Scientist: The target is a galectin, a type of galactoside-binding protein, from a placental mammal. The sequence may cover just one domain.

Target: MSEDFEIRNMNMKPGTTLKIKGRIPDDANSFAINLGQGSDELNLHFNPRFTESIIVCNTKDGSSWGQEQRDNHQCFTPGSEVKVTITFESDKFNVMLPDGHRLTFPNRLGHNHLSYLSVQNGFKVSSFKFEE

Starting minibinder, 94 residues: SNGELIELTEEEAKKLLEKYPDAVQIILNDPSISKLLRAEIEKSILEVFQKVKNKPYSLEIKLFEDGDILLLFIHNEKTGKVYARKFRKSELSQ

Backbone model:
Amino acid sequence: MSEDFEIRNMNMKPGTTLKIKGRIPDDANSFAINLGQGSDELNLHFNPRFTESIIVCNTKDGSSWGQEQRDNHQCFTPGSEVKVTITFESDKFNVMLPDGHRLTFPNRLGHNHLSYLSVQNGFKVSSFKFEE
Amino acid sequence: SNGELIELTEEEAKKLLEKYPDAVQIILNDPSISKLLRAEIEKSILEVFQKVKNKPYSLEIKLFEDGDILLLFIHNEKTGKVYARKFRKSELSQ
């Protein structure tokens, strides 16, 4: 069982793009990529769900989840290697999916920097890249 | 023993990796990496973030393993600088 990957106390500023390469476990039901201030304060929870064939994006503020944004464009396949590209634009996130489609998600919490990155549900991170 | 984070050219980084011809790239969340070792890797990544925070950058982070040795490489493609650190897993498992 793979553990979650975390980086704390980073400083991702507006205009920064995160590119994550990794492999989705063969038996995954979902995976998640989180950007925020800490594990309990997520500006973006990006959560492809395979059992529902949907991508869920949300905000976590303390112990409370906000309203889910659901997107039916699910192009991730368990067992495949994928690249996810996330650009922080201050007022929103721009996510480029592996097939080139883009989705956006508002920065509901309003922070102008992101200090926390994690991945969940066994997403096997081979590399990641921060680009300004 | 675990080394310090050092700054290398791209060419020097290639030579360092060649000293470990059996090294293979591993995932950054490999379960064989202890919590203590993961914390040290995270500290090194954050140190590089502090070195580049006021300049445009393009940082790619990769991890290589050869037995007890881990090699962390953080490559800034905008400058050609490579930040590298060697870890011995046995020294951070205690």

Where does the binder sit?

Colleague: Every structure and binding outcome here is predicted, and none is measured. The site spans mainly target Asp4 to Met12 and Phe123 to Glu132. The binder's second strand pairs with the backbone of target Phe128 and Phe130, its loop around Leu28 meets target Val125, and its second helix lies by target Asn9 and Met10.

Scientist: Each variant is made from the best design so far and compared with it. Is Ile27Arg/Asn29Leu/Leu46Trp harmful or helpful to the complex?

Colleague: Very harmful, by prediction. Originally, Ile27 rests on target Lys124 and Val125, Asn29 hydrogen-bonds to the backbone of target Phe123 and Val125, and Leu46 touches target Asn9 and Met10. A leucine side chain cannot make asparagine's bonds, but the variant has no reliable placement, so the cause is uncertain.

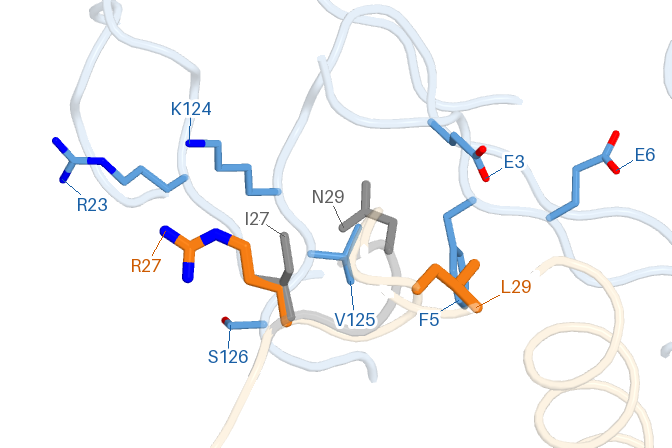
Asn29Leu and Ile27Arg overlaid on the earlier pose near target Phe5, Lys124 and Val125, with old side chains gray, new ones orange and target residues blue. Dashes in these pictures mark polar contacts in a single prediction; the description keeps to bonds found in a majority of the models.

Scientist: Is Asn29Met/Ile45Trp/Tyr57Trp expected to enhance or reduce affinity?

Colleague: It is expected to reduce it greatly, and no dependable pose emerges. Methionine lacks the Asn29 amide, while bulky tryptophans replace helix residue Ile45, near target Ile7, and loop residue Tyr57, on target Phe130 and Glu132. Lost bonds and crowding are both plausible.

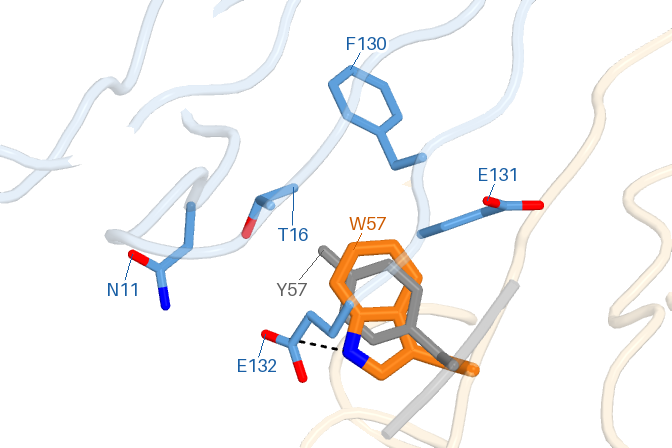
Tyr57Trp beside target Asn11, Phe130 and Glu132.

Scientist: Does Gln25Gly/Ile61Val raise, lower or preserve binding?

Colleague: It lowers predicted binding. Glycine loses the hydrogen bond from loop residue Gln25 to the backbone of target Ser126. Val61 keeps the strand pairing but leans on target Phe128 instead of Phe130. Either shortened side chain could be responsible.

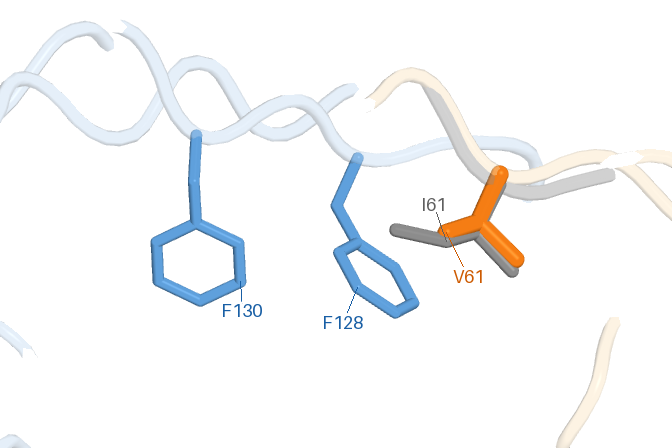
Ile61Val beside target Phe128 and Phe130.

Scientist: After Asn29Trp/Phe49Val, does the binder attach better?

Colleague: No, it is predicted to attach far less well, with no trustworthy pose. Tryptophan may not fit where Asn29 meets the target backbone, and valine probably cannot match the reach of Phe49 from the helix to target Phe130. The starting design remains the best so far.

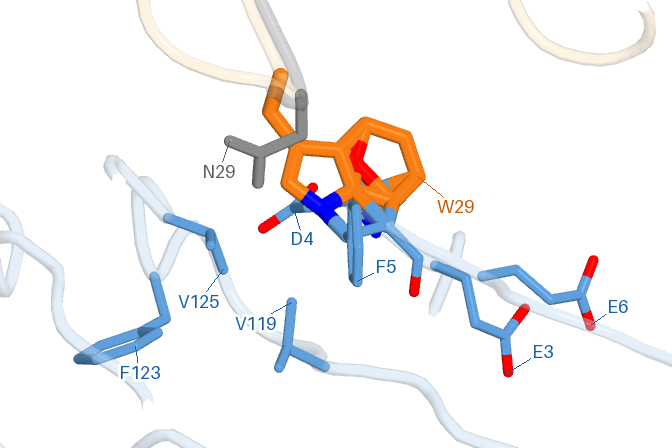
Asn29Trp among target Phe5, Phe123 and Val125.

Scientist: Is Leu46Glu/Asp66Lys harmful or helpful?

Colleague: Very helpful, the prediction says, and both replacements carry forward. Where Leu46 lies against target Asn9 and Met10, Glu46 lies against target Arg8 and hydrogen-bonds to its backbone. Along the helix, Glu42 gains contact with target Phe5, Phe49 with target Asn11, and Gln50 bonds to the backbone of target Asn9. Position 66 has no lasting contact either way, so Glu46 is the likelier contributor, though it is not tested alone.

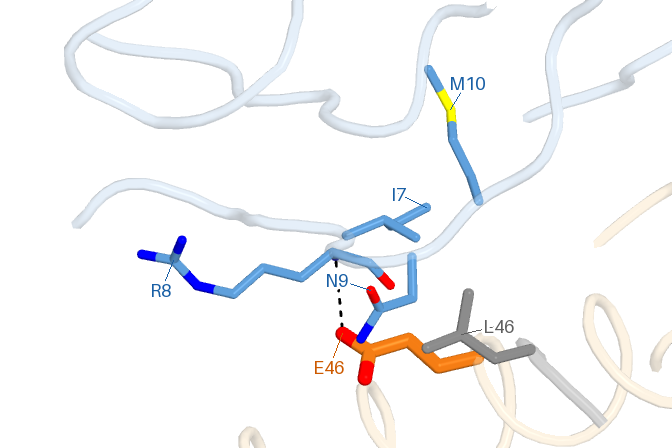
Leu46Glu beside target Arg8, Asn9 and Met10.

Scientist: Does Pro31Leu/Glu46Trp harm or help the complex?

Colleague: It harms the modelled complex. Leu31 in the loop reaches target Met1, Ser2 and Glu3, but Trp46 trades the bond to target Arg8 for contact with Asn9. Binder Glu42, Ile45 and Gln50 lose contacts too. Touching the target's terminus apparently does not make up for a less well seated helix.

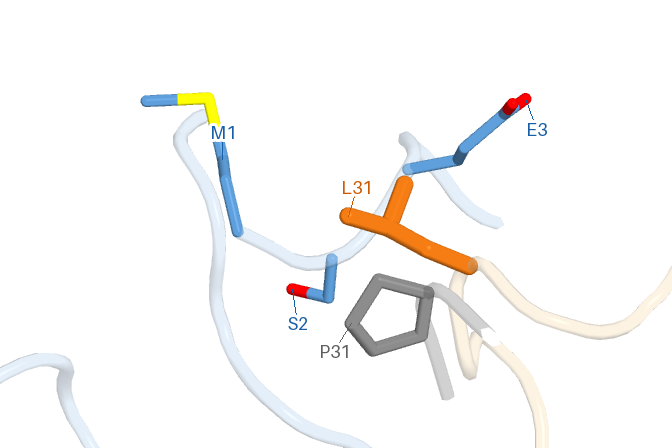
Pro31Leu beside target Met1, Ser2 and Glu3.

Scientist: Should Ile45Tyr/Ser58Trp be affinity-enhancing or affinity-reducing?

Colleague: It is expected to be strongly reducing. Ile45 sits on target Ile7, whereas Tyr45 reaches target Phe5, Val125, Ser127 and Phe128 in a shifted pose. Strand position 58 now grazes target Asp4 and Glu6 rather than Lys129 to Glu131, and binder Asn29 loses its bond to target Val125. The larger rings may push the binder out of register.

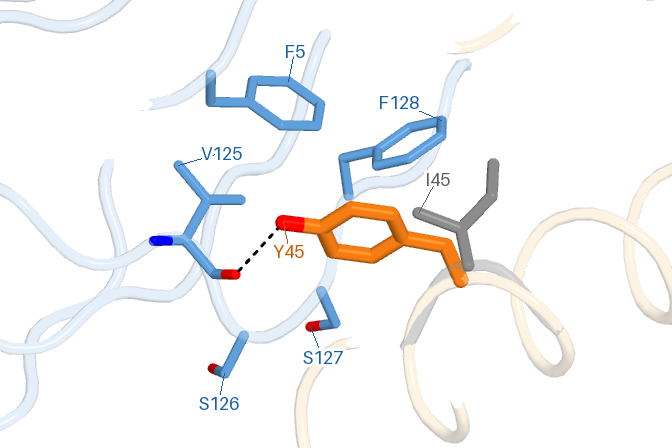
Ile45Tyr near target Phe5, Val125 and Phe128, with the old binder overlaid on the new pose.

Scientist: Is binding raised, lowered or preserved by Glu46Trp/Phe49Ser/Tyr57His?

Colleague: Predicted binding is sharply lowered. Trp46 again lacks the bond to target Arg8. Phe49 covers target Met10, Asn11 and Phe130, while serine only brushes Asn11. His57 holds on to target Glu132 but loses tyrosine's bond to Asn11 and contact with Phe130, so a hydrophobic patch seems to lose much of its cover.

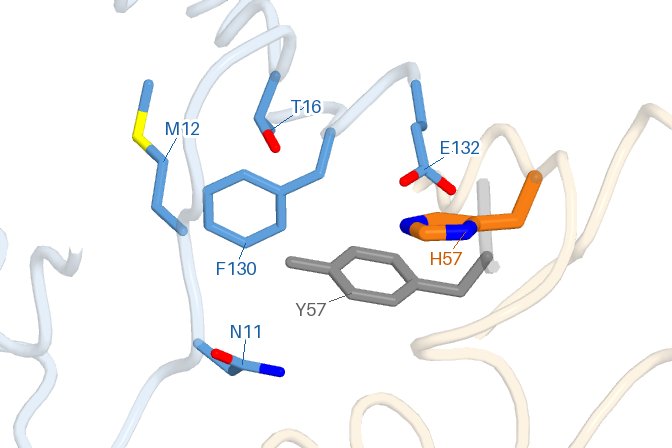
Tyr57His beside target Asn11, Phe130 and Glu132.

Scientist: With Ile27Ala/Lys35Glu/Ile61Leu, does the binder attach better than before?

Colleague: Yes, it is predicted to, and this becomes the best design so far. Ala27 keeps target Lys124 but gives up Val125, position 35 stays off the interface, and Leu61 has the same partners as isoleucine. Binder Pro31 now meets target Lys124, and binder Arg38 and Ile45 meet target Phe5. A smaller residue at 27 may let its neighbors settle closer, but the replacements cannot be separated.

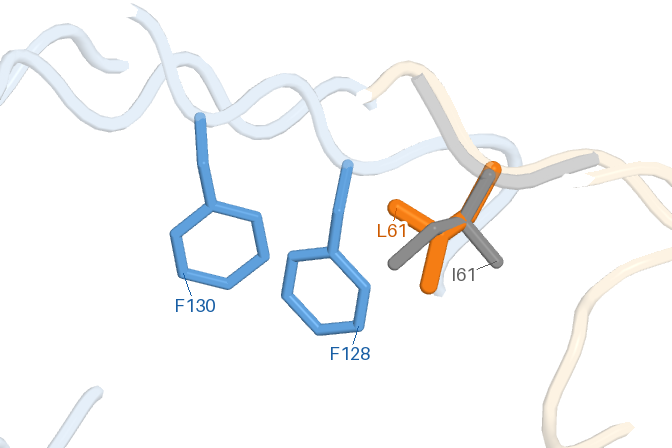
Ile61Leu beside target Phe128 and Phe130.

Scientist: Is Phe49Leu/Pro56His harmful or helpful?

Colleague: Harmful, going by the prediction. Leu49 retains target Met10 and Phe130 but misses Asn11, and binder Leu61 slips off target Phe130. Loop position 56 only skims target Glu132 either way. Leucine probably fills this space less fully than a flat aromatic ring.

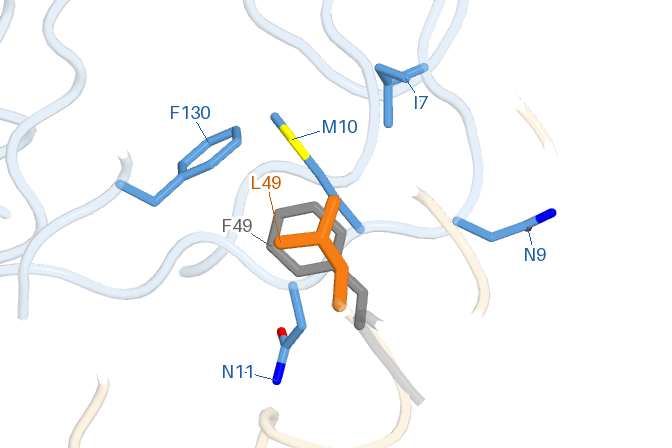
Phe49Leu beside target Met10, Asn11 and Phe130.

Scientist: Would Ile45Leu/Lys55Leu harm or help the complex?

Colleague: It is predicted to harm it badly. Leu45 keeps target Ile7 but loses Phe5, while loop position 55 remains marginal. Binder Gln50 loses its bond to target Asn9, and Leu61 its packing against target Phe128. Isoleucine's branching may matter for seating the helix, since leucine is similarly hydrophobic.

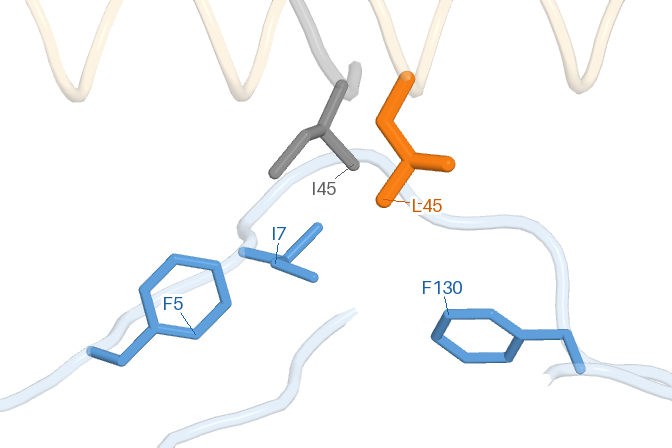
Ile45Leu among target Phe5, Ile7 and Phe130.

Scientist: Is Arg38Ala/Phe49Gln/Glu77Pro expected to enhance affinity or reduce it?

Colleague: A large reduction is expected, and the binder cannot be placed with confidence. Beforehand, helix residue Arg38 bonds to the backbone of target Asp4 and touches Phe5, and loop residue Glu77 forms a salt bridge with target Lys129. Both side chains go, and polar glutamine replaces the Phe49 ring, so any of these could contribute.

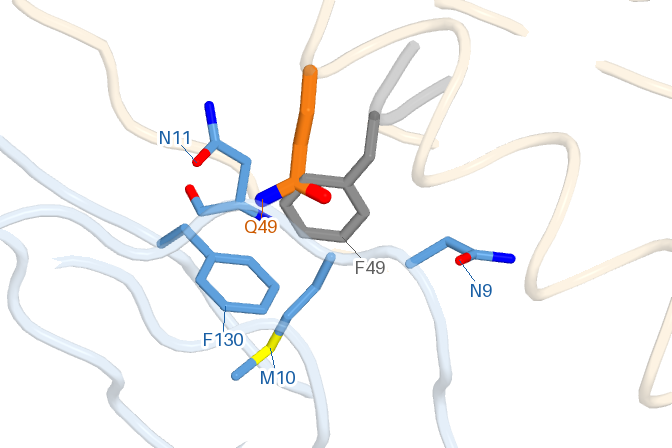
Phe49Gln beside target Met10, Asn11 and Phe130.

Scientist: Tell me whether Phe49Glu/Glu77Leu raises, lowers or preserves binding.

Colleague: It lowers computed binding severely, again leaving the pose unresolved. A charge against target Met10 and Phe130 would probably be costly to bury, and Leu77 cannot form a salt bridge with target Lys129.

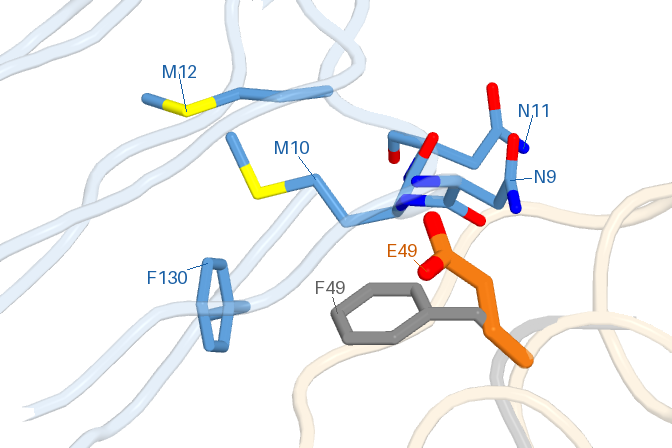
Phe49Glu overlaid on the earlier pose near target Met10, Asn11 and Phe130.

Scientist: Does the binder attach better after Leu28Ile/Tyr57Phe/Leu61Ile?

Colleague: No, predicted attachment is about as before, and the variant is not kept. Ile28 still touches target Phe5 and Phe128 and pairs with Val125, and Ile61 keeps leucine's partners. Phe57 holds target Glu132 but loses Phe130 and, lacking a hydroxyl, the bond to Asn11. Those losses seem tolerable or offset here.

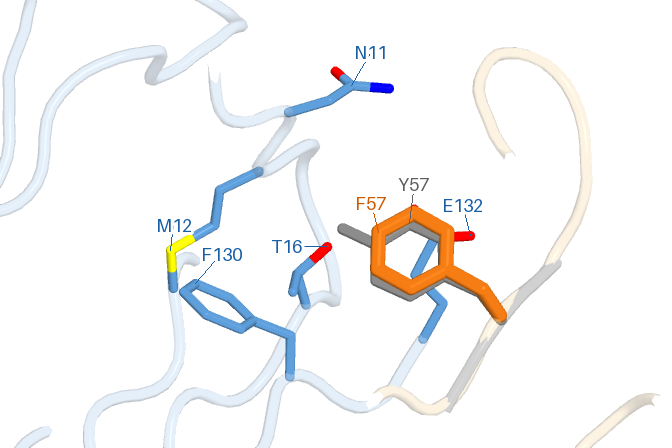
Tyr57Phe beside target Asn11, Phe130 and Glu132.

Scientist: Is Ser58Met/Glu60Asp/Lys78Thr harmful or helpful?

Colleague: Harmful, as modelled. On the strand, Glu60 lies along target Lys129, but Asp60 forms a salt bridge with target Arg8 and bonds to Asn9. Met58 grazes target Glu6, and Thr78 loses a faint touch on target Glu132. The new bonds belong to a different pose, so they cannot be read as additions to the existing interface.

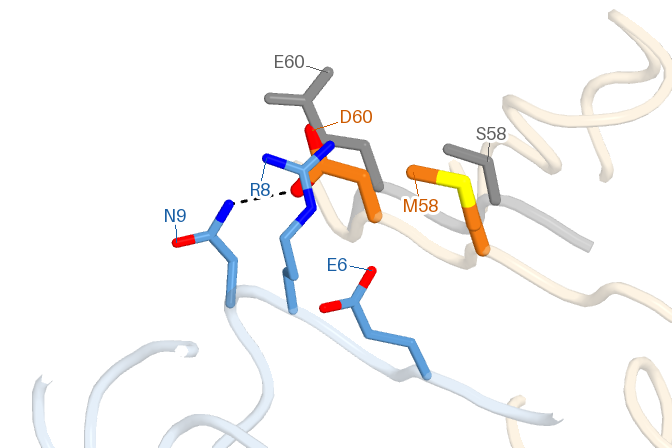
Glu60Asp and Ser58Met near target Glu6, Arg8 and Asn9, with the old binder overlaid on the new pose.

Scientist: Is Gly3Glu/Gln25Asn/Phe49Leu harmful or helpful to the complex?

Colleague: Very harmful, in the prediction. Binder position 3 makes no stable contact either way. Asn25 seems too short for glutamine's bond to target Ser126, and Leu49 again misses target Asn11. Weakening both ends of the interface together may explain the size of the drop.

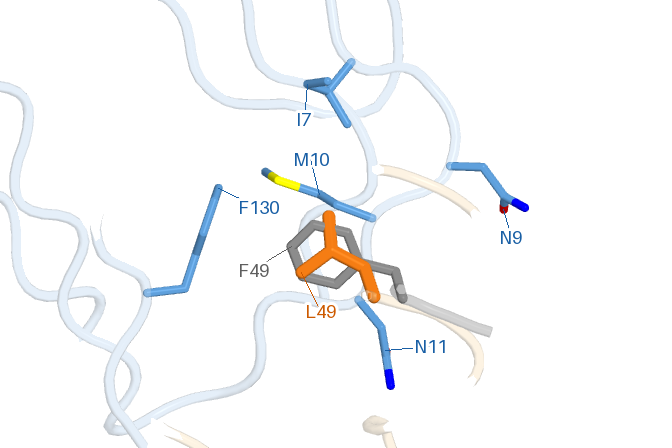
Phe49Leu among target Ile7, Met10, Asn11 and Phe130.

Scientist: Is Asn29Lys/Glu46Trp/Gln50Ser likely to enhance or reduce affinity?

Colleague: It is expected to reduce it steeply, with no credible pose. The original residues all bond to the target backbone: Asn29 at target Phe123 and Val125, Glu46 at target Arg8, and Gln50 at target Asn9. Such bonds need the right reach and angle, which these replacements probably lack.

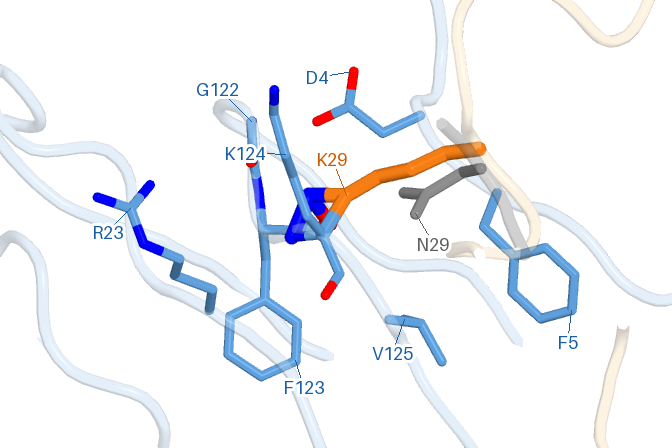
Asn29Lys among target Phe5, Phe123, Lys124 and Val125.

Scientist: Does Ala39Lys/Leu61Ile raise, lower or preserve binding?

Colleague: It raises predicted binding, and both replacements are kept. Ala39 on the helix has no steady partner, whereas lysine reaches target Glu6 to form a salt bridge. Binder Ile41 also gains contact with target Phe5. Ile61 keeps leucine's contacts and also appears in the earlier neutral variant, which points to Lys39 without proving it.

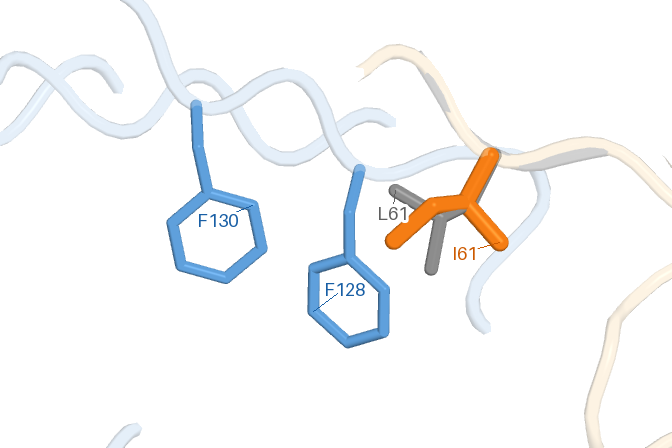
Leu61Ile beside target Phe128 and Phe130.

Scientist: After Gln25Asn/Asn29Tyr, does the binder attach better?

Colleague: No, it is predicted to attach less well. Asn25 loses the bond to target Ser126. Tyr29 bonds to the backbone of target Glu3 and Val125 but gives up asparagine's bonds to Asp4 and Phe123. Binder Asp30 gains a salt bridge with target Lys124, yet Ala27 and Pro31 leave that lysine and Leu28 leaves target Phe5. The loop seems to accommodate the ring at a cost to its packing.

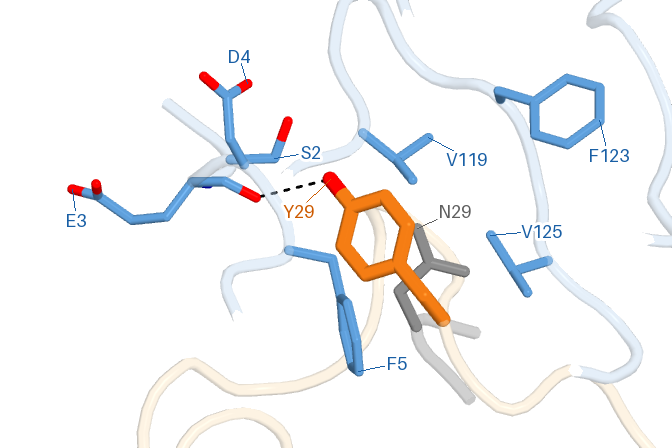
Asn29Tyr among target Glu3, Phe5, Phe123 and Val125.

Scientist: Which design is best overall?

Colleague: The one with Ile27Ala/Lys35Glu/Ala39Lys/Leu46Glu/Asp66Lys relative to the start, position 61 having returned to isoleucine. It is predicted to bind far better than the starting design, with a confidently modelled interface.

Its sequence: SNGELIELTEEEAKKLLEKYPDAVQIALNDPSISELLRKEIEKSIEEVFQKVKNKPYSLEIKLFEKGDILLLFIHNEKTGKVYARKFRKSELSQ

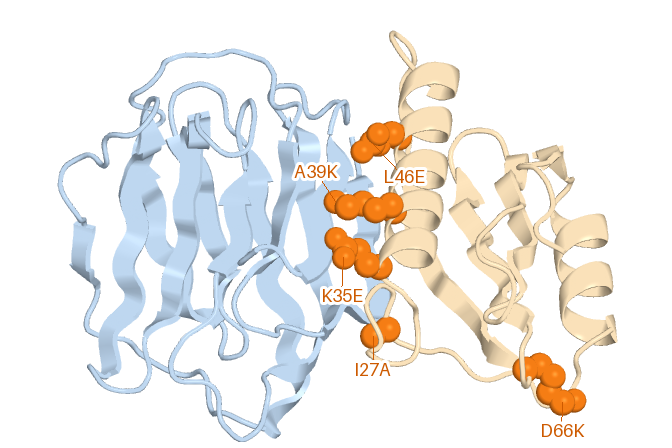
The final complex, with the target pale blue, the binder pale orange and side chains that differ from the start as orange spheres.

Scientist: What does this target want from a binder?

Colleague: The predictions favor satisfying its exposed backbone. Binder Leu28, Tyr57, Leu59 and Ile61 pair through their main chains with target Val125, Glu132, Phe130 and Phe128, respectively. Polar side chains of suitable length add to this: Gln25 to target Ser126, Asn29 to target Asp4, Phe123 and Val125, Glu46 to target Arg8, and Gln50 to target Asn9.

They also favor closely fitted hydrophobic groups, with Phe49 over target Met10 and Phe130, and Ile45 against target Phe5 and Ile7. Leucine or isoleucine appears acceptable at binder positions 28 and 61, tyrosine or phenylalanine at 57, and alanine at 27. Around these, binder Lys39 and Glu77 complement the charges of target Glu6 and Lys129.

They disfavor replacing binder Asn29 or Phe49, shortening Gln25, and putting large rings at 45 or 46. Because the replacements come in groups, these preferences are inferences, but new contacts tend not to be favored when they displace the established fit.